Mutating a minibinder against the bacterial dehydratase FabZ

The site on 3-hydroxyacyl-[acyl-carrier-protein] dehydratase FabZ posed a problem of mixed chemistry. Its strands and neighboring loops presented nonpolar side chains among hydroxyls, amides and charges of both signs. A binder had to cover the greasy parts without stripping water from polar groups and leaving them unpartnered.

Target sequence: MSKYAIPSKVFLEMGGWRPPLLMVDRIDDFKYGPNGYVQVIKHVTYNDPYLAGHFPEDPIMPGAIISEIFGQASEYLSFLTDICDLYRERYNESLHSLRDIRGKIYDDNMRDIIRTRRAQVRGVLAAQNLKFKDTAWPGDTIEVVSKLAFADEKGFKHYSVSAHVGKRLISQGTIINYREVNL

Starting binder, a helical protein of 63 residues: GYEEVIERFEELAEEAEESGNFDILMDAFDEFSKEYDDDSEETDELYAEVQSIMREAWRRINQ

Backbone model:
Amino acid sequence: MSKYAIPSKVFLEMGGWRPPLLMVDRIDDFKYGPNGYVQVIKHVTYNDPYLAGHFPEDPIMPGAIISEIFGQASEYLSFLTDICDLYRERYNESLHSLRDIRGKIYDDNMRDIIRTRRAQVRGVLAAQNLKFKDTAWPGDTIEVVSKLAFADEKGFKHYSVSAHVGKRLISQGTIINYREVNL
Amino acid sequence: GYEEVIERFEELAEEAEESGNFDILMDAFDEFSKEYDDDSEETDELYAEVQSIMREAWRRINQ
């Protein structure tokens, strides 16, 4: 686990999801900028409720759940990018990494930015084009990376995503989110 | 260098527009982002140009 992990209380404030739909167990890495990315972690366990039905006696991580992880990772990338932009705008301090954000996480200024921006964002999946190359099983740790390829002028954000278990490529492709910020 | 990357993305954009297959640009972006991962101003400018090419190709395909 990265020593820069976001504490559970704050992590839950960063996402728009709650269990059982929250699929991301932690943000493991983040880089701000045009070449930015996020890395998130999903631990697959026998207690994950969707494995009871997929499939009885042969639990396999469903592709639909991997797709949901990609969408959540992509929103975390844009959300953390917003946090850095807002922090620079309001306090004239540049944050570029998960380490930088973690260093501010107990400051009231940062907590206010997180809560306020979370309330302003509304996003929905607009499209996806994913290839599923291999299987993840209970006991696996899935590492998901999302990078923003571009945002169009209509509010659609196009993300390049990939999922690995160790060296095994599980899935990769494109996620398109429609993302509004309602001030 | 950077000129070669821009030429490559422009060529792929033409192919994507002719075929309607935007995936070739997304695949190229994935490879590009692995090679150009430093924090220089030059790399930031290159990303802006690549993203502009991709955005315009998307717009043209979806007109």

The binder met the target through its second and third helices and the loop between them. All structures and effects described here are model predictions, and none was tested by experiment. Each mutant was compared with the parent sequence, meaning the best design up to that point, and every mutated residue belongs to the binder.

1. The first mutant had glutamate in place of Asp23, valine in place of Phe29 and glutamate in place of Arg55. Asp23 had hydrogen-bonded to the target's Asn129, Phe29 had rested on its Leu148, Ala149 and Ser160, and Arg55 on its Phe150. The mutant was predicted to bind far worse. Glu23 lost the hydrogen bond, Val29 only grazed Ala149, and Glu55 sat near the target's Glu153, bonding to its backbone but facing a like charge. Lost packing and repulsion could both have contributed.

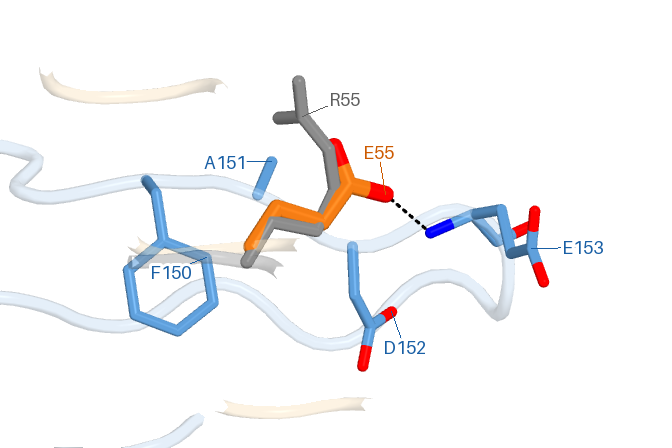
Glutamate in place of Arg55 beside the target's Phe150, Asp152 and Glu153, with the old side chain gray, the new one orange and target residues blue. Only one of the repeated predictions is pictured each time, with dashes for its possible hydrogen bonds; a bond that most other predictions lack is treated as absent in the text.

2. Leucine replaced Phe29, histidine replaced Tyr36 and tyrosine replaced Asp39. Phe29 had covered the target's strands, Tyr36 had brushed its Asn35, and Asp39 had formed a salt bridge with its Lys31. The combination was computed to be strongly unfavorable. Leu29 kept only Ala149 of its target partners, and Tyr39 lay against Lys31 without pairing its charge. A new backbone hydrogen bond from His36 to Asn35 apparently could not compensate.

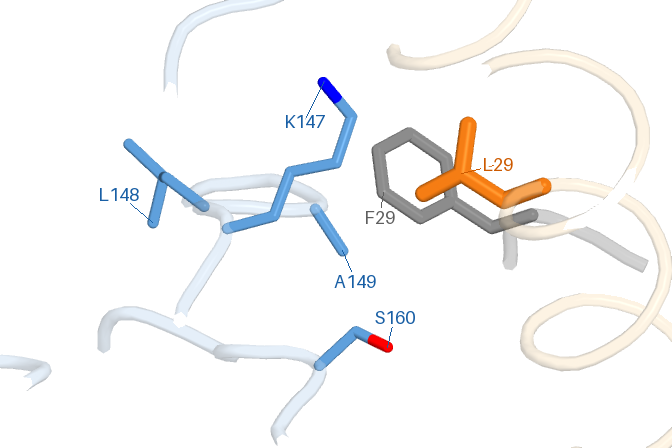
Leucine in place of Phe29, with the target's Lys147, Leu148, Ala149 and Ser160.

3. Arginine went in place of Ala48, a third-helix residue with no lasting target contact. This mutation was expected to enhance affinity, and the mutant became the parent sequence. Arg48 reached the target's loop residue Pro34. No salt bridge appeared, so the gain plausibly came from a longer side chain covering the proline ring.

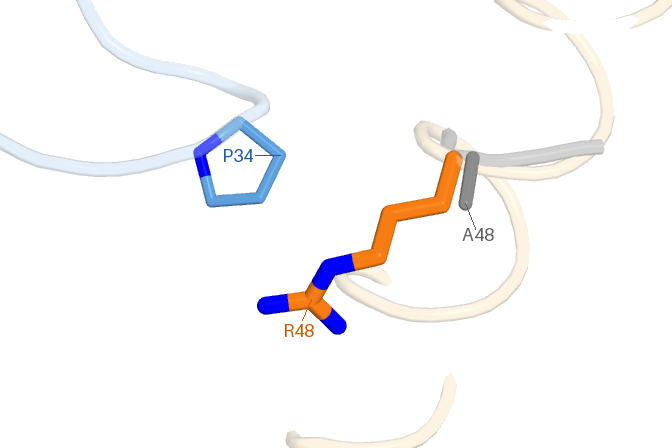
Arginine in place of Ala48, with the target's Pro34.

4. This mutant carried threonine in place of Asp37, glutamine in place of Asp44 and lysine in place of Arg55. The backbone of Asp37 had bonded to the target's Lys31, and Asp44 had touched its Pro34. Arg55 had lain against the target's Phe150 and Asp152 and bonded to the backbone of its Ala151. The mutant was predicted to bind better, and all three mutations were carried forward. Thr37 and Gln44 preserved the old contacts, Lys55 formed a salt bridge with the target's Glu153, and the binder's Asp39 gained a hydrogen bond to the target's Asn35. The charge pair may have helped, as may a neutral residue beside the proline, but neither was isolated.

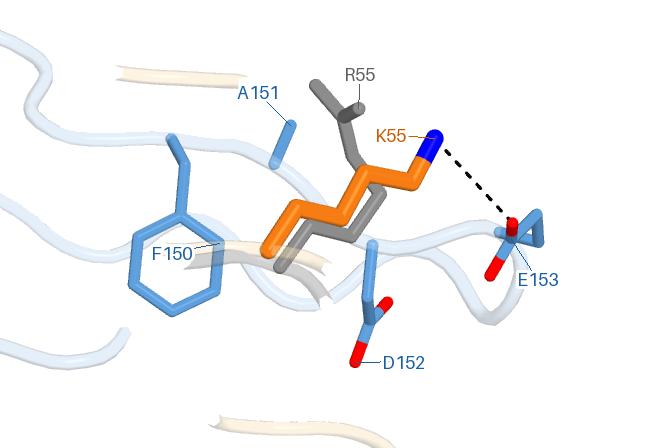
Lysine in place of Arg55, with the target's Phe150, Ala151, Asp152 and Glu153.

5. Serine was put in place of Gln44, tryptophan in place of Tyr47 and glycine in place of Lys55. Gln44 had touched the target's Pro34, Tyr47 its Pro34 and Asn35, and Lys55 its Phe150, Asp152 and Glu153. Together the mutations were predicted to be harmful. Ser44 and Trp47 retained their partners, but Gly55 gave up the salt bridge and nearly all its packing. Glycine also tends to weaken helices, which made it a reasonable, though unproven, suspect.

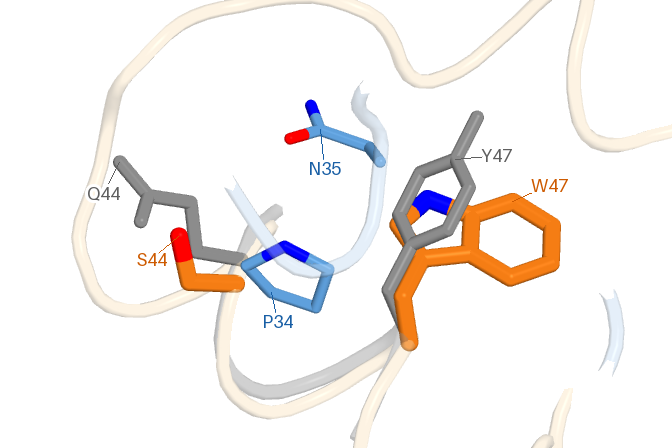
Tryptophan in place of Tyr47 and serine in place of Gln44, with the target's Pro34 and Asn35.

6. The mutations were leucine in place of Phe29, arginine in place of Lys34 and arginine in place of Tyr47. Lys34 had only skimmed the target's Lys147, while the two aromatic residues had covered its strands and its Pro34 loop. The mutant was predicted to bind much worse and could not be placed reliably on the target. With no contacts to inspect, the simultaneous loss of two rings was only a plausible explanation.

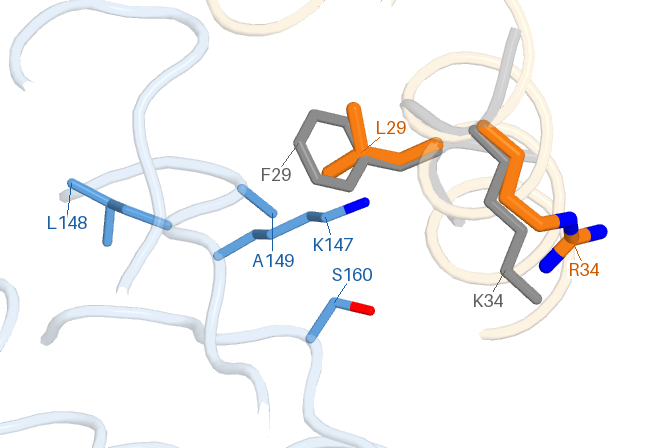
Leucine in place of Phe29 and arginine in place of Lys34, overlaid on the parent's pose near the target's Lys147, Leu148, Ala149 and Ser160.

7. Asparagine replaced Asp23, serine replaced Met26 and threonine replaced Tyr47. Asp23 had bonded to the target's Asn129, Met26 had spanned its Ala149, Ser160 and Thr174, and Tyr47 had met its Pro34 and Asn35. The set was expected to reduce affinity sharply. Asn23 kept the hydrogen bond and Thr47 still reached the loop, but Ser26 made only faint contact with Thr174. Shortening methionine probably left a gap, although the other mutations could have shared the blame.

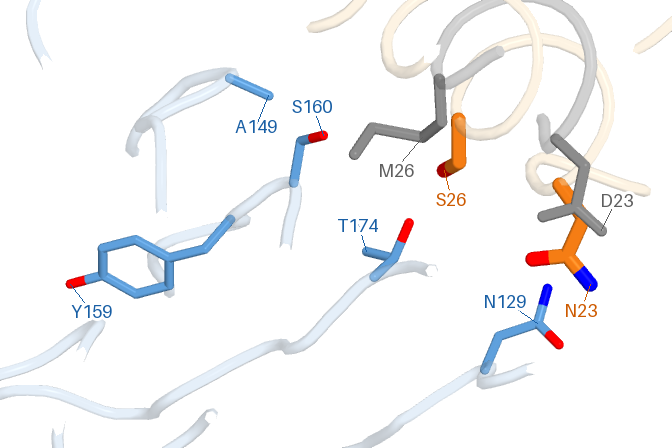
Serine in place of Met26 and asparagine in place of Asp23, with the target's Asn129, Ala149, Ser160 and Thr174.

8. Glutamate alone was put in place of Tyr47, the ring lying against the target's Pro34 and Asn35. The mutation was computed to be highly unfavorable. Glu47 touched both residues and even bonded to the backbone of Asn35, while the binder's Asp39 lost its bond to that asparagine. A carboxylate is costly to remove from water, and it was probably a poor substitute for a broad aromatic face against proline.

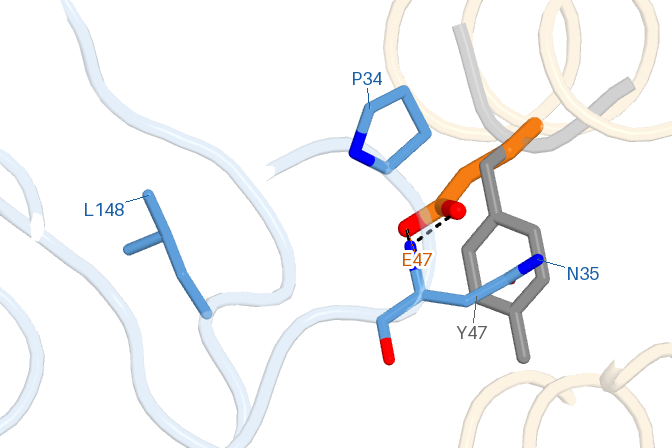
Glutamate in place of Tyr47, with the target's Pro34, Asn35 and Leu148.

9. Phenylalanine took the place of Asp23, the hydrogen-bonding partner of the target's Asn129. The mutant was predicted to bind far worse. Phe23 settled against the target's Asn129 and Thr174 but could not replace the hydrogen bond, and the link from the binder's Asp39 to the target's Asn35 also disappeared. This polar patch seemed to need a polar partner more than added nonpolar surface.

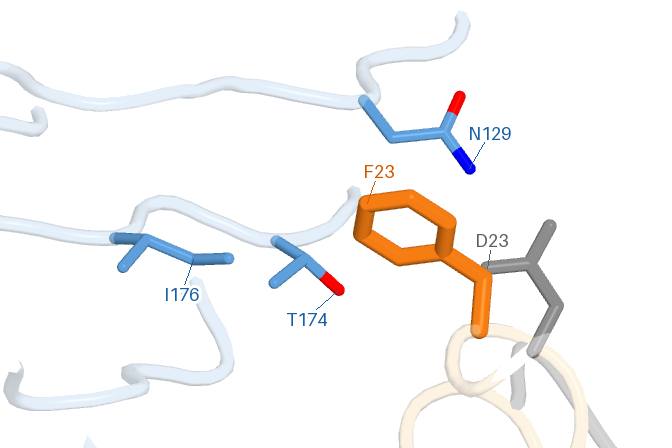
Phenylalanine in place of Asp23, with the target's Asn129, Thr174 and Ile176.

10. Valine went in place of Thr43, which had no persistent contact with the target. The mutation was predicted to be harmless but brought no gain, and it was not kept. Val43 also stayed clear of the target, so trading a hydroxyl for a methyl group presumably mattered little.

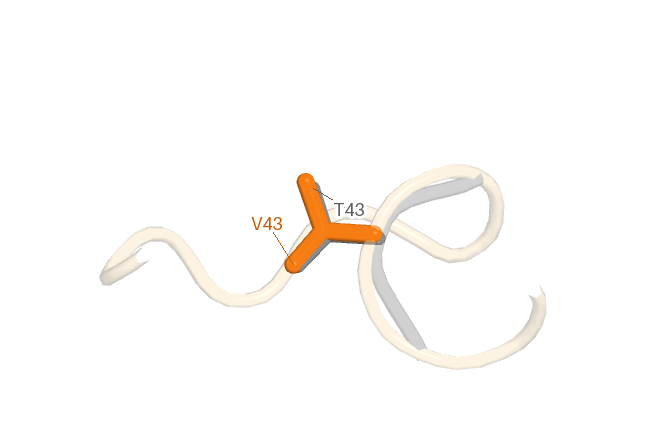
Valine in place of Thr43, with no target residue near enough to be drawn.

11. This mutant had tyrosine in place of Phe29, lysine in place of Arg48 and glutamate in place of Met54. Phe29 had rested on the target's Leu148, Ala149 and Ser160, Arg48 on its Pro34, and Met54 on its Phe150. The combination was predicted to be very harmful, and no dependable bound arrangement emerged. Setting a charge against the Phe150 ring was a possible cause, but there were no contacts to confirm it.

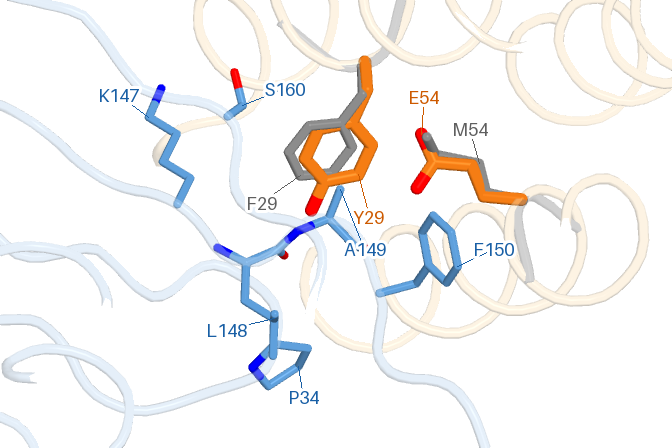
Tyrosine in place of Phe29 and glutamate in place of Met54, overlaid on the parent's pose near the target's Leu148, Ala149, Phe150 and Ser160.

12. Tyrosine replaced Asp23, tryptophan replaced Phe29 and aspartate replaced Lys55. The old residues had provided the hydrogen bond to the target's Asn129, cover for its strands and the salt bridge to its Glu153, respectively. The mutant was predicted to bind worse. Trp29 kept the old contacts and added the target's Lys147, but Tyr23 made no hydrogen bond and Asp55 touched only the target's Phe150. The binder's Gln51 also lost its bonds to the target backbone. Polar losses apparently outweighed any extra packing.

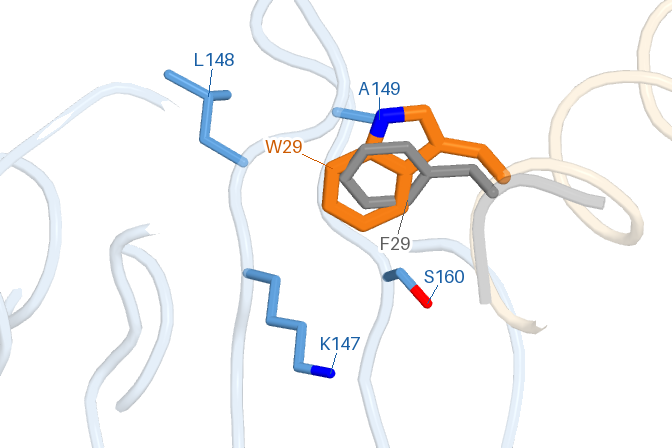
Tryptophan in place of Phe29, with the target's Lys147, Leu148, Ala149 and Ser160.

13. Serine was put in place of Asp30, lysine in place of Tyr47 and tyrosine in place of Arg48. Asp30 had lightly touched the target's Ser160 and Gln172, and the other two had flanked its Pro34. The mutations were expected to reduce affinity greatly, and the mutant's position on the target was uncertain. The result fitted a need for the ring at position 47, as mutant 8 had suggested, without isolating it.

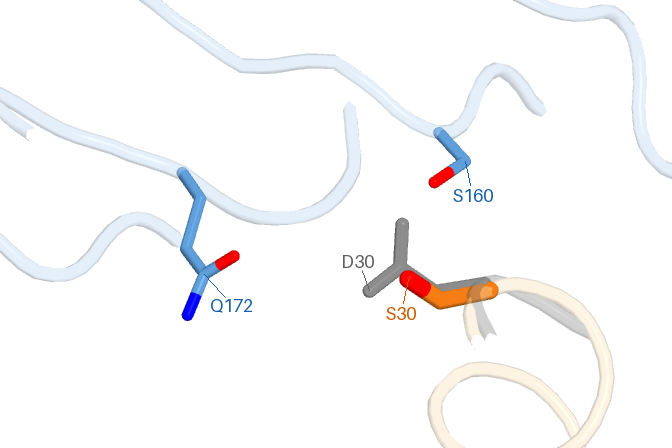
Serine in place of Asp30, overlaid on the parent's pose beside the target's Ser160 and Gln172.

14. Tyrosine alone went in place of Phe29, over the target's Leu148, Ala149 and Ser160. The effect was computed to be roughly neutral, and the parent sequence was retained. Tyr29 lay against Ala149 and bonded to the backbone of Leu148, while the binder's Gln51 lost its bond to the Ala149 backbone. These changes may have cancelled. Tyrosine by itself therefore seemed unlikely to account for the outcome of mutant 11.

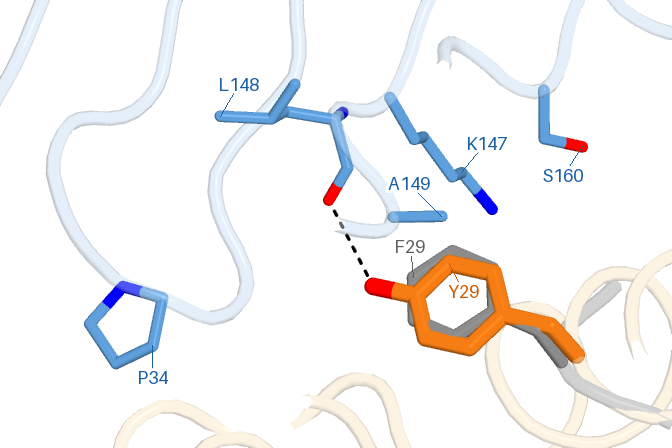
Tyrosine in place of Phe29, with the target's Lys147, Leu148, Ala149 and Ser160.

15. The mutations were glycine in place of Asp30, arginine in place of Glu49 and isoleucine in place of Met54. Asp30 had grazed the target's Ser160 and Gln172, Glu49 had made no regular contact, and Met54 had leaned on the target's Phe150. The set was predicted to be helpful, and it entered the parent sequence. Ile54 stayed on Phe150, Gly30 scarcely met Ser160, and Arg49 remained off the interface. Elsewhere, the binder's Met26 reached the target's His158, Lys34 bonded to the target's Gln172, and Lys55 bonded to the target's Ala151 backbone. Removing the aspartate may have let the helices seat better, though no single mutation could be credited.

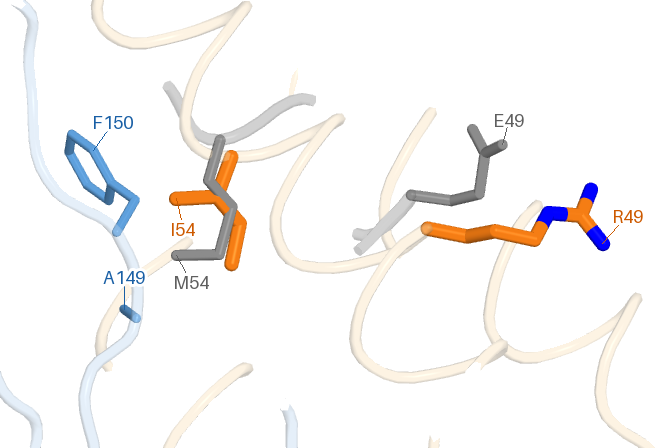
Isoleucine in place of Met54 and arginine in place of Glu49, with the target's Ala149 and Phe150.

16. Valine replaced Phe29, histidine replaced Glu31 and phenylalanine replaced Lys34. Phe29 had covered the target's strands, Glu31 had brushed its Gln172, and Lys34 had hydrogen-bonded to that glutamine. The mutant was predicted to bind much worse, with no trustworthy placement on the target. Every mutant with valine or leucine at position 29 had fared badly, hinting at a need for a ring, but each had carried other mutations.

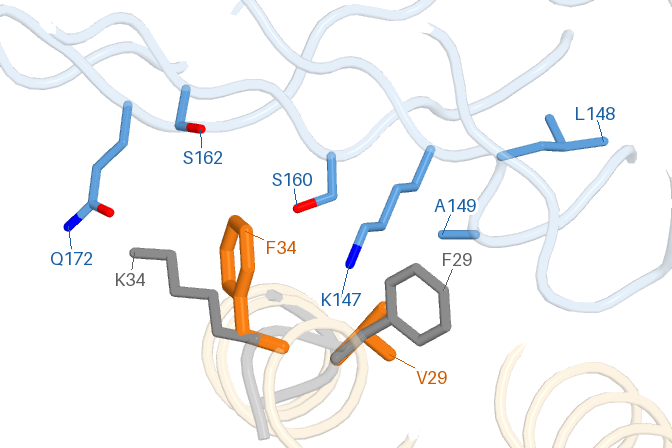
Valine in place of Phe29 and phenylalanine in place of Lys34, overlaid on the parent's pose near the target's Lys147, Ala149, Ser160 and Gln172.

17. Serine went in place of Lys34, which had bonded to the target's Gln172. Affinity was expected to stay about the same, and the mutation was not adopted. Ser34 lost the bond and only skimmed the target's Lys147. The bond was probably worth little, as is common when water competes for both partners.

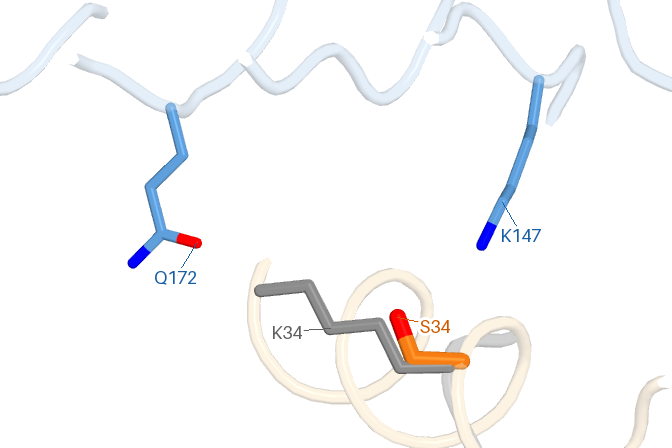
Serine in place of Lys34, with the target's Lys147 and Gln172.

18. Glutamine was put in place of Arg48, which had lain against the target's Pro34. The mutation was predicted to be harmless without being helpful, so the parent sequence stood. Gln48 maintained the proline contact, suggesting that the gain in mutant 3 had owed more to reach than to positive charge.

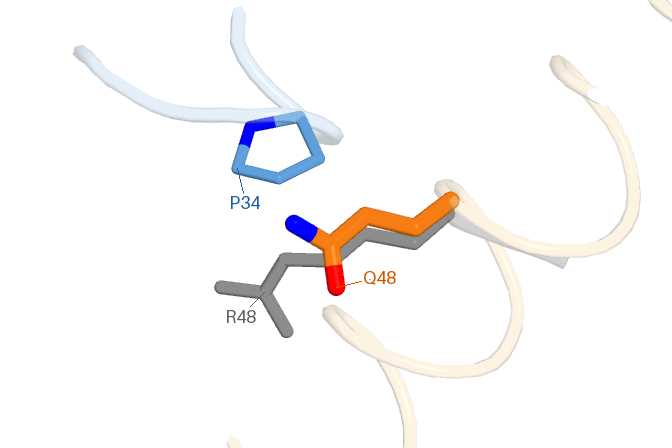
Glutamine in place of Arg48, with the target's Pro34.

The best design overall was mutant 15, which carried Gly30, Thr37, Gln44, Arg48, Arg49, Ile54 and Lys55. It was predicted to bind far better than the starting binder, and its interface was modelled with confidence.

Final sequence: GYEEVIERFEELAEEAEESGNFDILMDAFGEFSKEYTDDSEETQELYRRVQSIIKEAWRRINQ

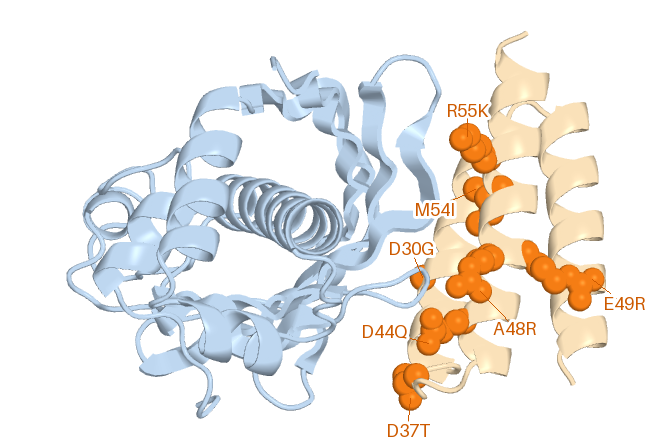
The final complex, with the target pale blue, the binder pale orange and the side chains that differ from the start shown as orange spheres.

The predictions favored a binder that covered two areas of the target. On the strands, they favored an aromatic ring at binder position 29, either phenylalanine or tyrosine, over the target's Leu148 and Ala149, with the long side chain of Met26 alongside. The binder's Phe22, Ile54 and Trp58 surrounded the target's Phe150, although positions 22 and 58 were never varied. At the target's Pro34 loop, the predictions favored tyrosine at binder position 47 and a side chain with some reach, arginine or glutamine, at 48.

Around these areas, the favored design kept polar partners: binder Asp23 for the target's Asn129, Asp39 for its Lys31 and Asn35, and Gln51 for its backbone. Lysine at binder position 55 appeared to suit the target's acidic Asp152 and Glu153, though its salt bridge was absent from the final model. Binder positions 34 and 43 tolerated serine and valine, respectively. The clearest things to avoid were glutamate at 47 and phenylalanine at 23, each predicted to be very harmful alone. On the weaker evidence of combined mutations, the predictions also disfavored serine at 26, aliphatic residues at 29, acids at 54 or 55, and glycine at 55.